Antibody variants against a bacterial META domain-containing protein

The target is a bacterial META domain-containing protein: MKKSLILLSVLAFFGCANTNNVEVAKEVKKLENKEYKISKIIVKDTNKEYSNSSNWSLIIEDNKLGMFVGCNRIFSAIKQENNNIYYENPASTKMMCPNQVMEVENAVASSLTSMQIIENGLENDKVKIIFE

The starting antibody Fv, numbered sequentially along each chain, is: VH: DVQLQESGPSLVKPSQTLSLTCSVTGDTGNGELWSWIRKFPGNRLEYMGYVSAGDFPRYNPSLKSRISITRDTSKNQYYLDLNSVTTEDTATYYCANYGFEYWGQGTLVTVSA VL: DIVLTQSPATLSVTPGNSVSLSCRASQSIDINLHWYQQKSHESPRLLIKYASVRLSGIPSRFSGSGSGTDFTLSINSVETEDFGMYFCQQQDLYGSTFGGGTKLEIK

The two are predicted to dock like this:
Amino acid sequence: MKKSLILLSVLAFFGCANTNNVEVAKEVKKLENKEYKISKIIVKDTNKEYSNSSNWSLIIEDNKLGMFVGCNRIFSAIKQENNNIYYENPASTKMMCPNQVMEVENAVASSLTSMQIIENGLENDKVKIIFE
Amino acid sequence: DVQLQESGPSLVKPSQTLSLTCSVTGDTGNGELWSWIRKFPGNRLEYMGYVSAGDFPRYNPSLKSRISITRDTSKNQYYLDLNSVTTEDTATYYCANYGFEYWGQGTLVTVSA
Amino acid sequence: DIVLTQSPATLSVTPGNSVSLSCRASQSIDINLHWYQQKSHESPRLLIKYASVRLSGIPSRFSGSGSGTDFTLSINSVETEDFGMYFCQQQDLYGSTFGGGTKLEIK
């Protein structure tokens, strides 16, 4: 049986079929309809890393996103395609908050065009958002 | 200046839907959130939820199955619907803006047979 | 979910004396805590935002302090108009969470 050869390919770690079958199945990354707690935000322009100290989170409900990173509520309609999130008409509340809080929020708010969905977060050329 | 006014019934029977209106006057802008809060007879405050531009509502998880908050931007009005009320829903109901700088006067709703 | 615990539940004071009201968060909220006063038959009034920033028009006898999980509202030389309920509050994705309140009453 040709399939017995596959079962004995343990020698290459998973030695099944061959090493080119180690190529990951093409993974379509999508965020689920749930709340994601945010652990860190990296602002790429300044190389500053901000750790969550004020109950930061992001929620997906169907084609809508809500986010809180310390001050204002940020919300947008979204589309998820080709391992990316695209923001459609993002908006936020307009409360004035202390500078250190606004610094993180302003960086995130200025980056709401599109982000790549990565293993543990969202990323584009301006910010990296890391989930818990 | 921004002013808020709650209106609706003062008495609702158990199992019915409580429906309230918040009327907003003054310049509020497009990005404002309008919230519903209630105060129980023991002076405990409970945040109920909000609705935003684009009709993106968010509800207190404890109320999620019973609550609906909607708006009519042409009337600058915001609506609370709370389904299947019980006597435990007796409270003074307030609307407020996101920053809670502006509050309505509150309306007492009694749920009683 | 964030829980805010206020203590004491009731605080009796003679006008002219000073008091401190406590609010404790179940996890760190940095400085994202706000204080409200509510007198009988009135709507809540925002006093302090972001732990220590007093709003315009609020008397200087009110002050706030703290960060992380432990927060304090102080009232120096309590006046008769200060009696009423005091609430702490924080904001999150679902809107807001209020503490259970402290009743400030005349001794």
């Amino acid at each position: 049986m040709k399939k017995s050869l596959i079962l004995l390919s343990v020698l290459a770690f998973f030695g099944c079929a061959n090493t080119n079958n180690v190529e990951v199945a093409k993974e379509v990354k999508k965020l689920e309809n749930k709340e994601y707690k945010i652990s860190k935000i990296i602002v790429k322009d300044t190389n500053k890393e901000y750790s969550n100290s004020s109950n930061w989170s992001l929620i997906i409900e169907d084609n809508k996103l809500g986010m809180f990173v310390g001050c204002n509520r940020i919300f947008s309609a979204i589309k998820q395609e080709n391992n990316n999130i695209y923001y459609e008409n993002p908006a936020s509340t307009k409360m004035m908050c202390p500078n250190q809080v606004m610094e993180v929020e302003n960086a995130v708010a200025s980056s709401l065009t599109s982000m790549q969905i990565i293993e543990n977060g969202l990323e584009n050329d301006k910010v990296k958002i890391i989930f818990e | 200046d921004v002013q808020l006014q709650e209106s609706g019934p003062s008495l609702v029977k158990p199992s019915q839907t409580l429906s309230l209106t918040c009327s907003v006057t003054g310049d509020t802008g497009n990005g404002e959130l309008w919230s519903w809060i209630r105060k129980f007879p023991g002076n405990r405050l409970e945040y109920m939820g909000y609705v935003s531009a684009g009709d993106f509502p968010r509800y207190n998880p404890s109320l999620k199955s019973r609550i609906s908050i909607t708006r009519d931007t042409s009337k600058n009005q915001y609506y609370l619907d709370l389904n299947s009320v019980t006597t435990e829903d007796t409270a003074t109901y307030y609307c407020a803006n996101y920053g809670f700088e502006y509050w309505g006067q509150g309306t007492l709703v009694t749920v009683s047979a | 979910d964030i829980v805010l615990t206020q203590s004491p539940a009731t605080l009796s004071v003679t006008p002219g004396n000073s008091v401190s009201l406590s609010c404790r968060a179940s996890q760190s909220i940095d400085i994202n805590l706000h204080w409200y006063q509510q007198k009988s038959h009135e709507s809540p009034r925002l006093l302090i935002k972001y732990a220590s920033v007093r709003l315009s028009g609020i008397p200087s006898r009110f002050s706030g302090s703290g960060s992380g999980t432990d927060f304090t509202l102080s009232i120096n030389s309590v006046e008769t108009e200060d009696f009423g309920m005091y609430f702490c509050q924080q904001q999150d994705l679902y809107g807001s969470t209020f503490g259970g309140g402290t009743k400030l009453e005349i001794k």

All structures and binding effects described here are computed, not measured.

1. The first mutant carries heavy-chain Tyr98His in CDR-H3. The tyrosine rests against target Asn72, Arg73, Thr93 and Met95 and hydrogen-bonds to Arg73 and the Cys71 backbone. The edit is predicted to boost binding, and this mutant becomes the baseline. Histidine still meets target Arg73, Thr93 and Met95, although some contacts elsewhere lapse. A smaller polar ring may suit this partly polar site, but the contacts alone do not explain the gain.

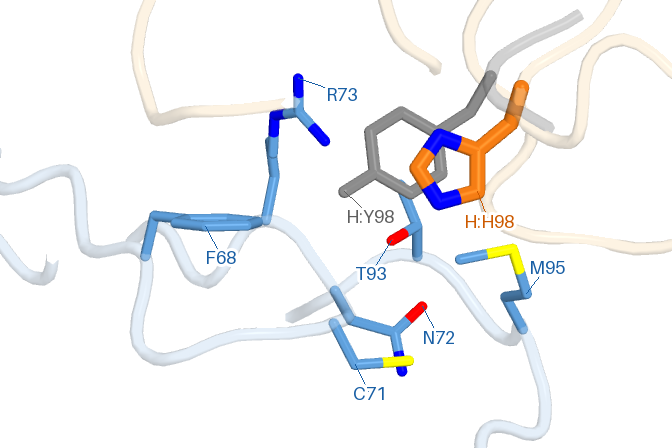
Heavy-chain Tyr98His is shown near target Arg73, Thr93 and Met95, with the old side chain gray, the new one orange and target residues blue. Only one of the repeated predictions is pictured each time, with dashes for its possible hydrogen bonds; only those that persist from model to model count as bonds in the text.

2. Heavy-chain Tyr50Gln in CDR-H2 is paired with light-chain Ser28Asn in CDR-L1. The tyrosine lies against target Arg73, and the serine hydrogen-bonds to the backbone of target Ser53. Predicted binding is sharply reduced, so the baseline stands. Neither new residue can be placed reliably, and the loss cannot be assigned to either edit.

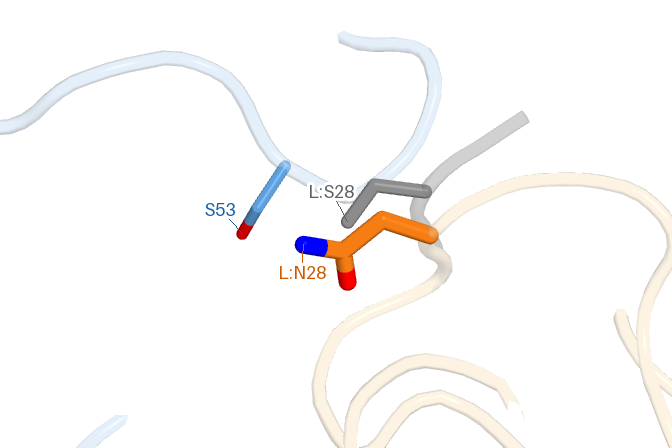
Light-chain Ser28Asn is shown beside target Ser53.

3. Heavy-chain Arg58Leu replaces a CDR-H2 arginine that only grazes target Ile59 and Gly66. The edit is expected to help and is carried forward. Leucine settles against target Ile59, heavy-chain Leu33 and Ser52 reach target Phe75, and the heavy-chain Asp55 backbone bonds to target Lys64. A compact nonpolar side chain probably matches this hydrophobic patch better than a long, charged one.

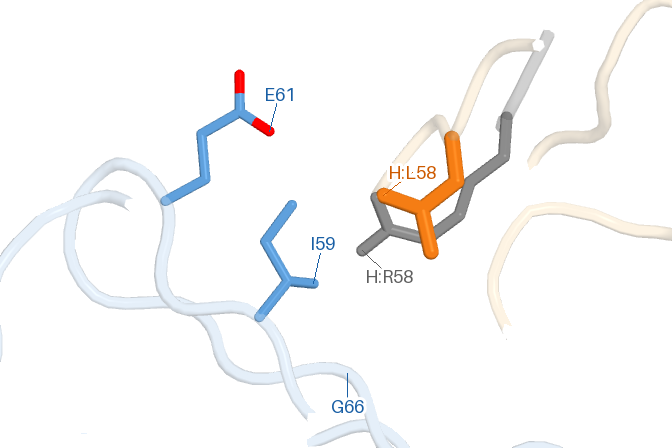
Heavy-chain Arg58Leu appears with target Ile59, Glu61 and Gly66.

4. Heavy-chain Tyr50Ala removes the CDR-H2 ring that lies against target Arg73 and Phe75. This is predicted to be damaging and is not kept. Alanine makes no lasting target contact, and heavy-chain Leu58 parts from target Ile59. The ring's broad face likely spans a gap that a methyl group cannot.

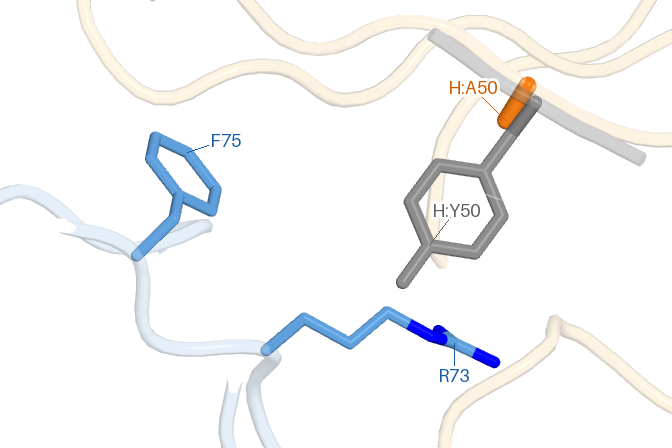
Heavy-chain Tyr50Ala is drawn with target Arg73 and Phe75.

5. This mutant combines heavy-chain Ser52Gly in CDR-H2 with light-chain Tyr94Arg in CDR-L3. The serine touches target Phe75, while the tyrosine contacts target Ile59 and hydrogen-bonds to Glu35. By the model, the mutant is more likely to bind, and both edits join the baseline. Arginine forms a salt bridge with target Glu35 and still lies along Ile59. Glycine hardly reaches target Phe75, but heavy-chain Ala53 and Phe56 now meet that ring. Charge pairing, a more pliant loop or both could be responsible.

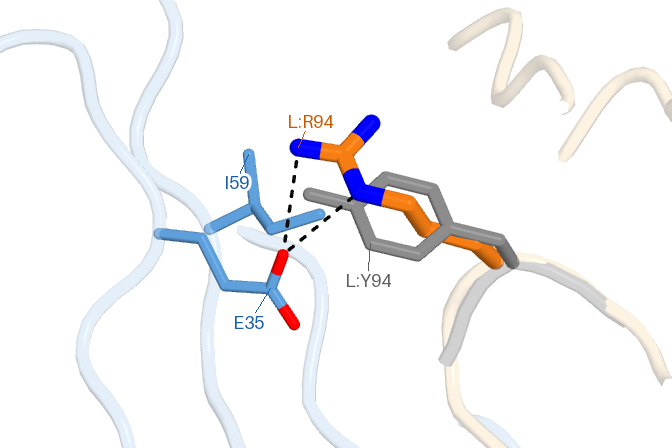
Light-chain Tyr94Arg is shown with target Glu35 and Ile59.

6. Heavy-chain Leu33Asn in CDR-H1 accompanies light-chain Asp92Asn in CDR-L3. The leucine contacts target Phe75 and Thr93; the aspartate hydrogen-bonds to target Asn55 and, through its backbone, to Arg73. Predicted binding is essentially unchanged, and the baseline stays. Heavy-chain Asn33 retains only target Thr93, while light-chain Asn92 trades target Asn55 for Phe68 and keeps its backbone bond. New light-chain contacts with target Met95 and Met96 may offset the losses.

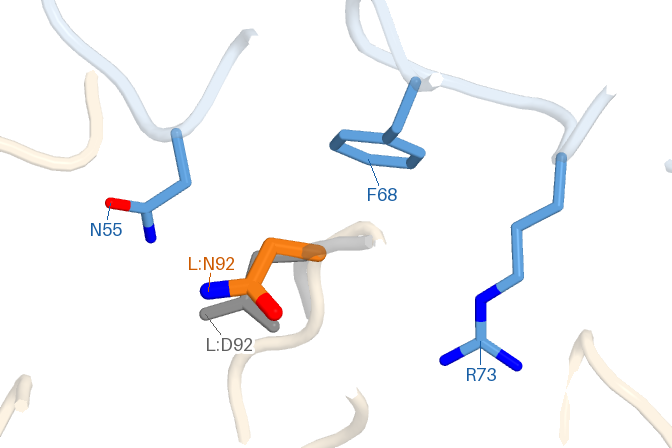
Light-chain Asp92Asn appears among target Asn55, Phe68 and Arg73.

7. Light-chain Gln91Met alters a CDR-L3 residue in faint contact with target Phe68 and Arg73. The edit is predicted to be tolerated, without benefit, and is not adopted. Methionine brushes the same residues plus target Ser54 and Cys71, and light-chain Ile29 loses its backbone bond to target Ser53. Neither side chain seems engaged enough for its polarity to matter.

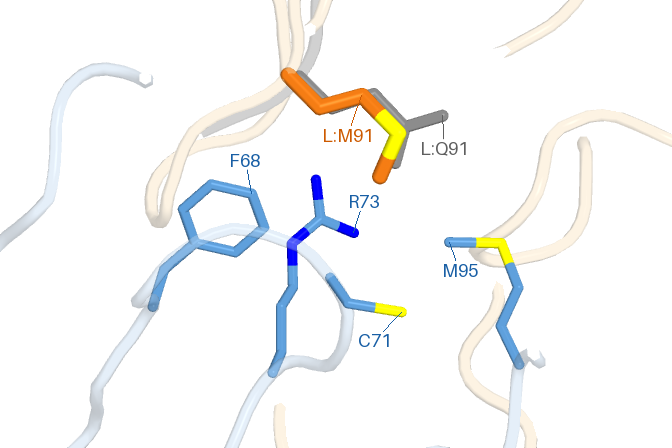
Light-chain Gln91Met is drawn near target Phe68, Cys71, Arg73 and Met95.

8. Light-chain Ile29Leu in CDR-L1 is combined with light-chain Asp92Asn. The isoleucine bonds backbone to backbone with target Ser53, and the aspartate hydrogen-bonds to target Asn55 and Arg73. The model finds this mutant about as likely to bind as the baseline, which remains in place. Both backbone bonds survive, as they can without a particular side chain. Asparagine touches target Asn55 without hydrogen-bonding to it, which suggests that this bond adds little.

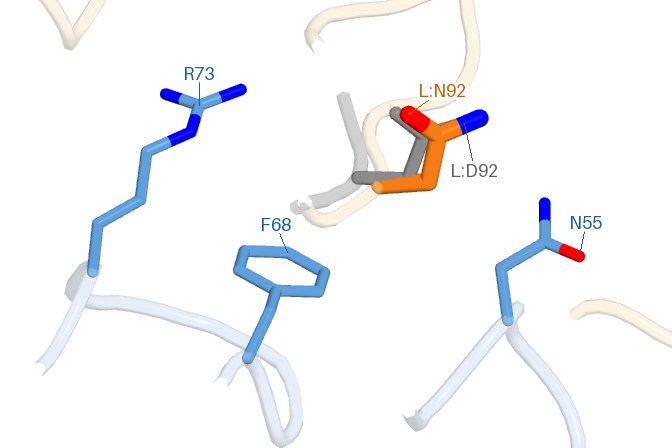
Target Asn55, Phe68 and Arg73 are shown with light-chain Asp92Asn.

9. Heavy-chain Pro57Ile in CDR-H2 comes with heavy-chain His98Phe in CDR-H3. The proline skims target Glu61; the histidine hydrogen-bonds to target Arg73 and Thr93 and also contacts Met95. The pair is predicted to diminish binding and is dropped. Isoleucine finds no stable partner, phenylalanine keeps only target Arg73, and heavy-chain Tyr50 loses hold of that arginine. A ring unable to make histidine's hydrogen bonds is a plausible cause, though removing the proline may also reshape CDR-H2.

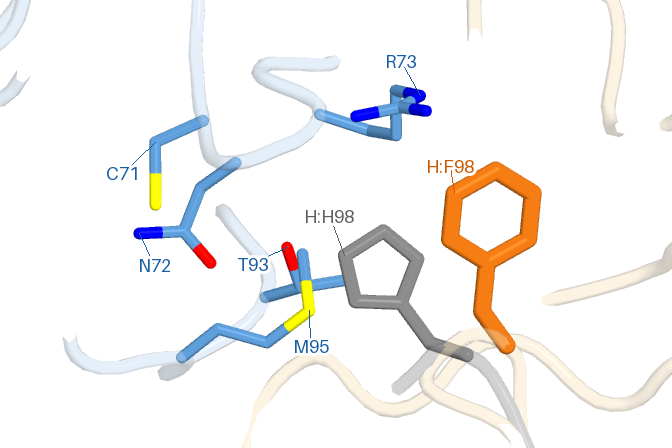
Heavy-chain His98Phe appears with target Cys71, Asn72, Arg73, Thr93 and Met95.

10. Heavy-chain Gly31Asn in CDR-H1 and light-chain Gly95Met in CDR-L3 replace two glycines. The first scarcely reaches target Ser92 and Thr93, and the second bonds through its backbone to target Arg73. Together the edits are expected to hurt, and neither is retained. Asparagine gains target Phe75 and a bond to the Ser92 backbone, but methionine loses the Arg73 bond, and heavy-chain Tyr50 and Phe56 leave target Phe75. Added bulk at either site may displace more useful contacts.

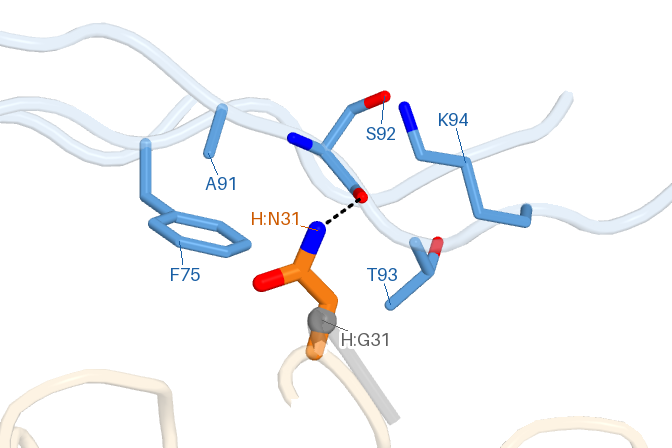
Heavy-chain Gly31Asn is shown near target Phe75, Ser92 and Thr93.

11. Heavy-chain Leu33Asn is now paired with light-chain Ile29Leu. In the baseline, the leucine touches target Phe75 and Thr93, and the isoleucine shares a backbone bond with target Ser53. The combination is predicted to be advantageous and becomes the baseline. Heavy-chain Asn33 keeps target Thr93, while light-chain Leu29 only skims target Ser53 and Ser54. The gains lie elsewhere: light-chain Asp30 bonds to target Ser53, light-chain Lys49 bonds to the target Met96 backbone, and light-chain Tyr50 meets target Met95. The interface may have resettled slightly. Each edit made no predicted difference alongside light-chain Asp92Asn, so neither earns sole credit.

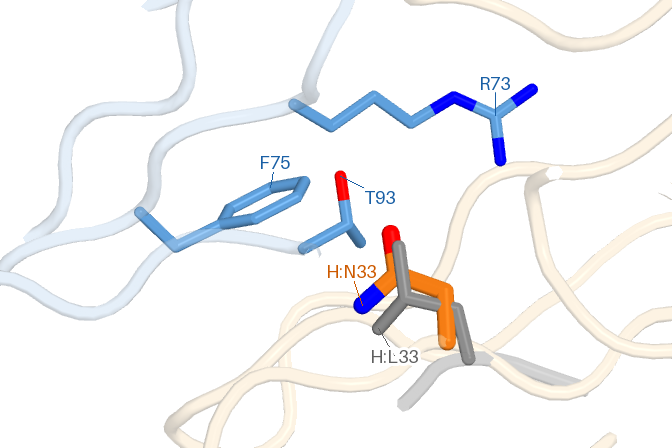
Heavy-chain Leu33Asn is drawn with target Arg73, Phe75 and Thr93.

12. Light-chain Gln91Met returns on the new baseline, where the glutamine lightly touches target Phe68, Arg73 and Met95. It is expected neither to help nor to hurt, and is left out. Methionine makes the same glancing contacts, again suggesting a loosely engaged position.

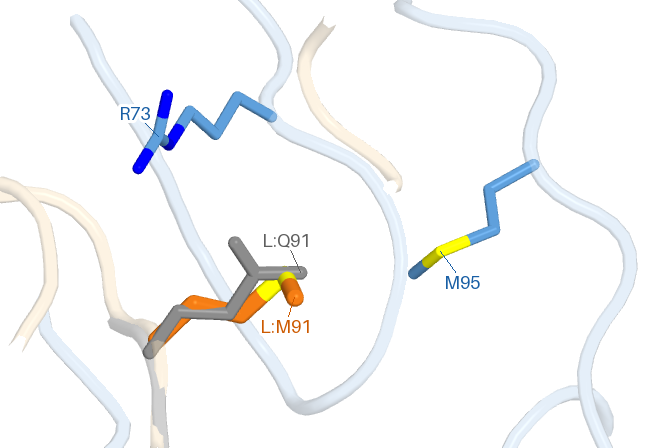
Light-chain Gln91Met appears beside target Arg73 and Met95.

13. Heavy-chain Leu58Gly in CDR-H2 is joined by light-chain Leu29Pro in CDR-L1. The first leucine now rests on target Phe75, and the second grazes target Ser53 and Ser54. This mutant is far less likely to bind, by the model, and the baseline holds. Glycine has no persistent target contact, proline only brushes target Ser54, and light-chain Asp30 loses its backbone bond to target Ser53. Lost hydrophobic packing and a loop constrained by proline may both contribute.

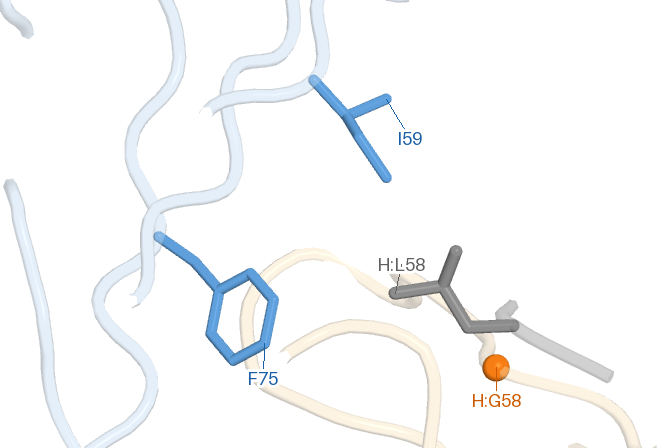
Heavy-chain Leu58Gly is shown with target Ile59 and Phe75.

14. Heavy-chain Asn33Ala shortens the CDR-H1 side chain that sits against target Thr93. Predicted binding is reduced, so asparagine stays. Alanine hardly reaches that threonine, heavy-chain Leu58 loses target Phe75, and light-chain Asn32 loses target Ser54. Since both leucine and asparagine reach target Thr93, sufficient size probably matters here.

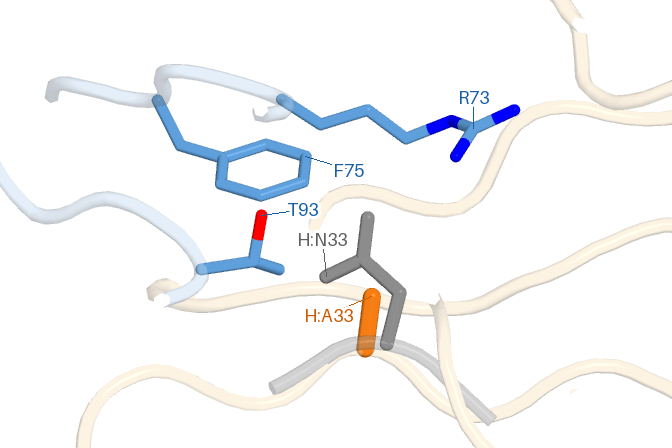
Heavy-chain Asn33Ala is drawn near target Arg73, Phe75 and Thr93.

The best design overall is mutant 11, carrying heavy-chain Leu33Asn, Ser52Gly, Arg58Leu and Tyr98His with light-chain Ile29Leu and Tyr94Arg. Its predicted binding is greatly improved over the start, and its interface is modelled with confidence.

Its sequence is: VH: DVQLQESGPSLVKPSQTLSLTCSVTGDTGNGENWSWIRKFPGNRLEYMGYVGAGDFPLYNPSLKSRISITRDTSKNQYYLDLNSVTTEDTATYYCANHGFEYWGQGTLVTVSA VL: DIVLTQSPATLSVTPGNSVSLSCRASQSLDINLHWYQQKSHESPRLLIKYASVRLSGIPSRFSGSGSGTDFTLSINSVETEDFGMYFCQQQDLRGSTFGGGTKLEIK

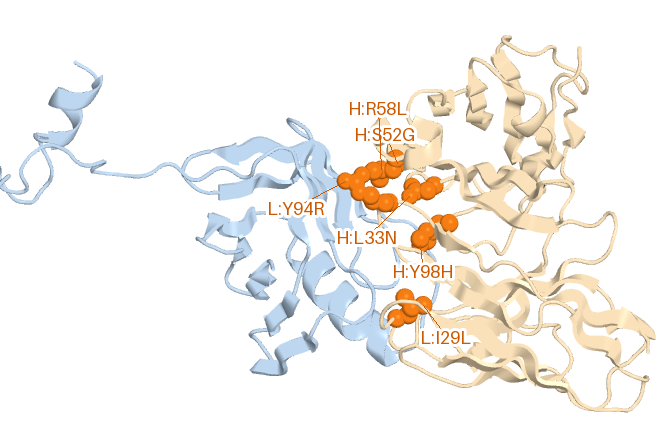
The whole final complex shows the target in pale blue and the binder in pale orange, with side chains that differ from the start as orange spheres.

The predictions favor a binder that surrounds target Arg73 and covers the hydrophobic surface of target Ile59 and Phe75. On the heavy chain, that means tyrosine at 50, a small polar ring at 98, nonpolar side chains at 56 and 58, and enough length at 33 to reach target Thr93. On the light chain, Leu93 supplies broad nonpolar contact, Tyr50 covers target Met95 and Pro98, and the backbones of residues 92 and 95 hold target Arg73. A positive charge at light-chain 94, facing target Glu35, is favored in company with heavy-chain Gly52, while light-chain 91 accepts glutamine or methionine.

The predictions disfavor trimming heavy-chain 33 or 50 to alanine. Evidence from paired edits, which is less certain, also argues against heavy-chain Gln50, Gly58 and Phe98, and against light-chain Pro29 and Met95, which sit where loop backbones bond to the target.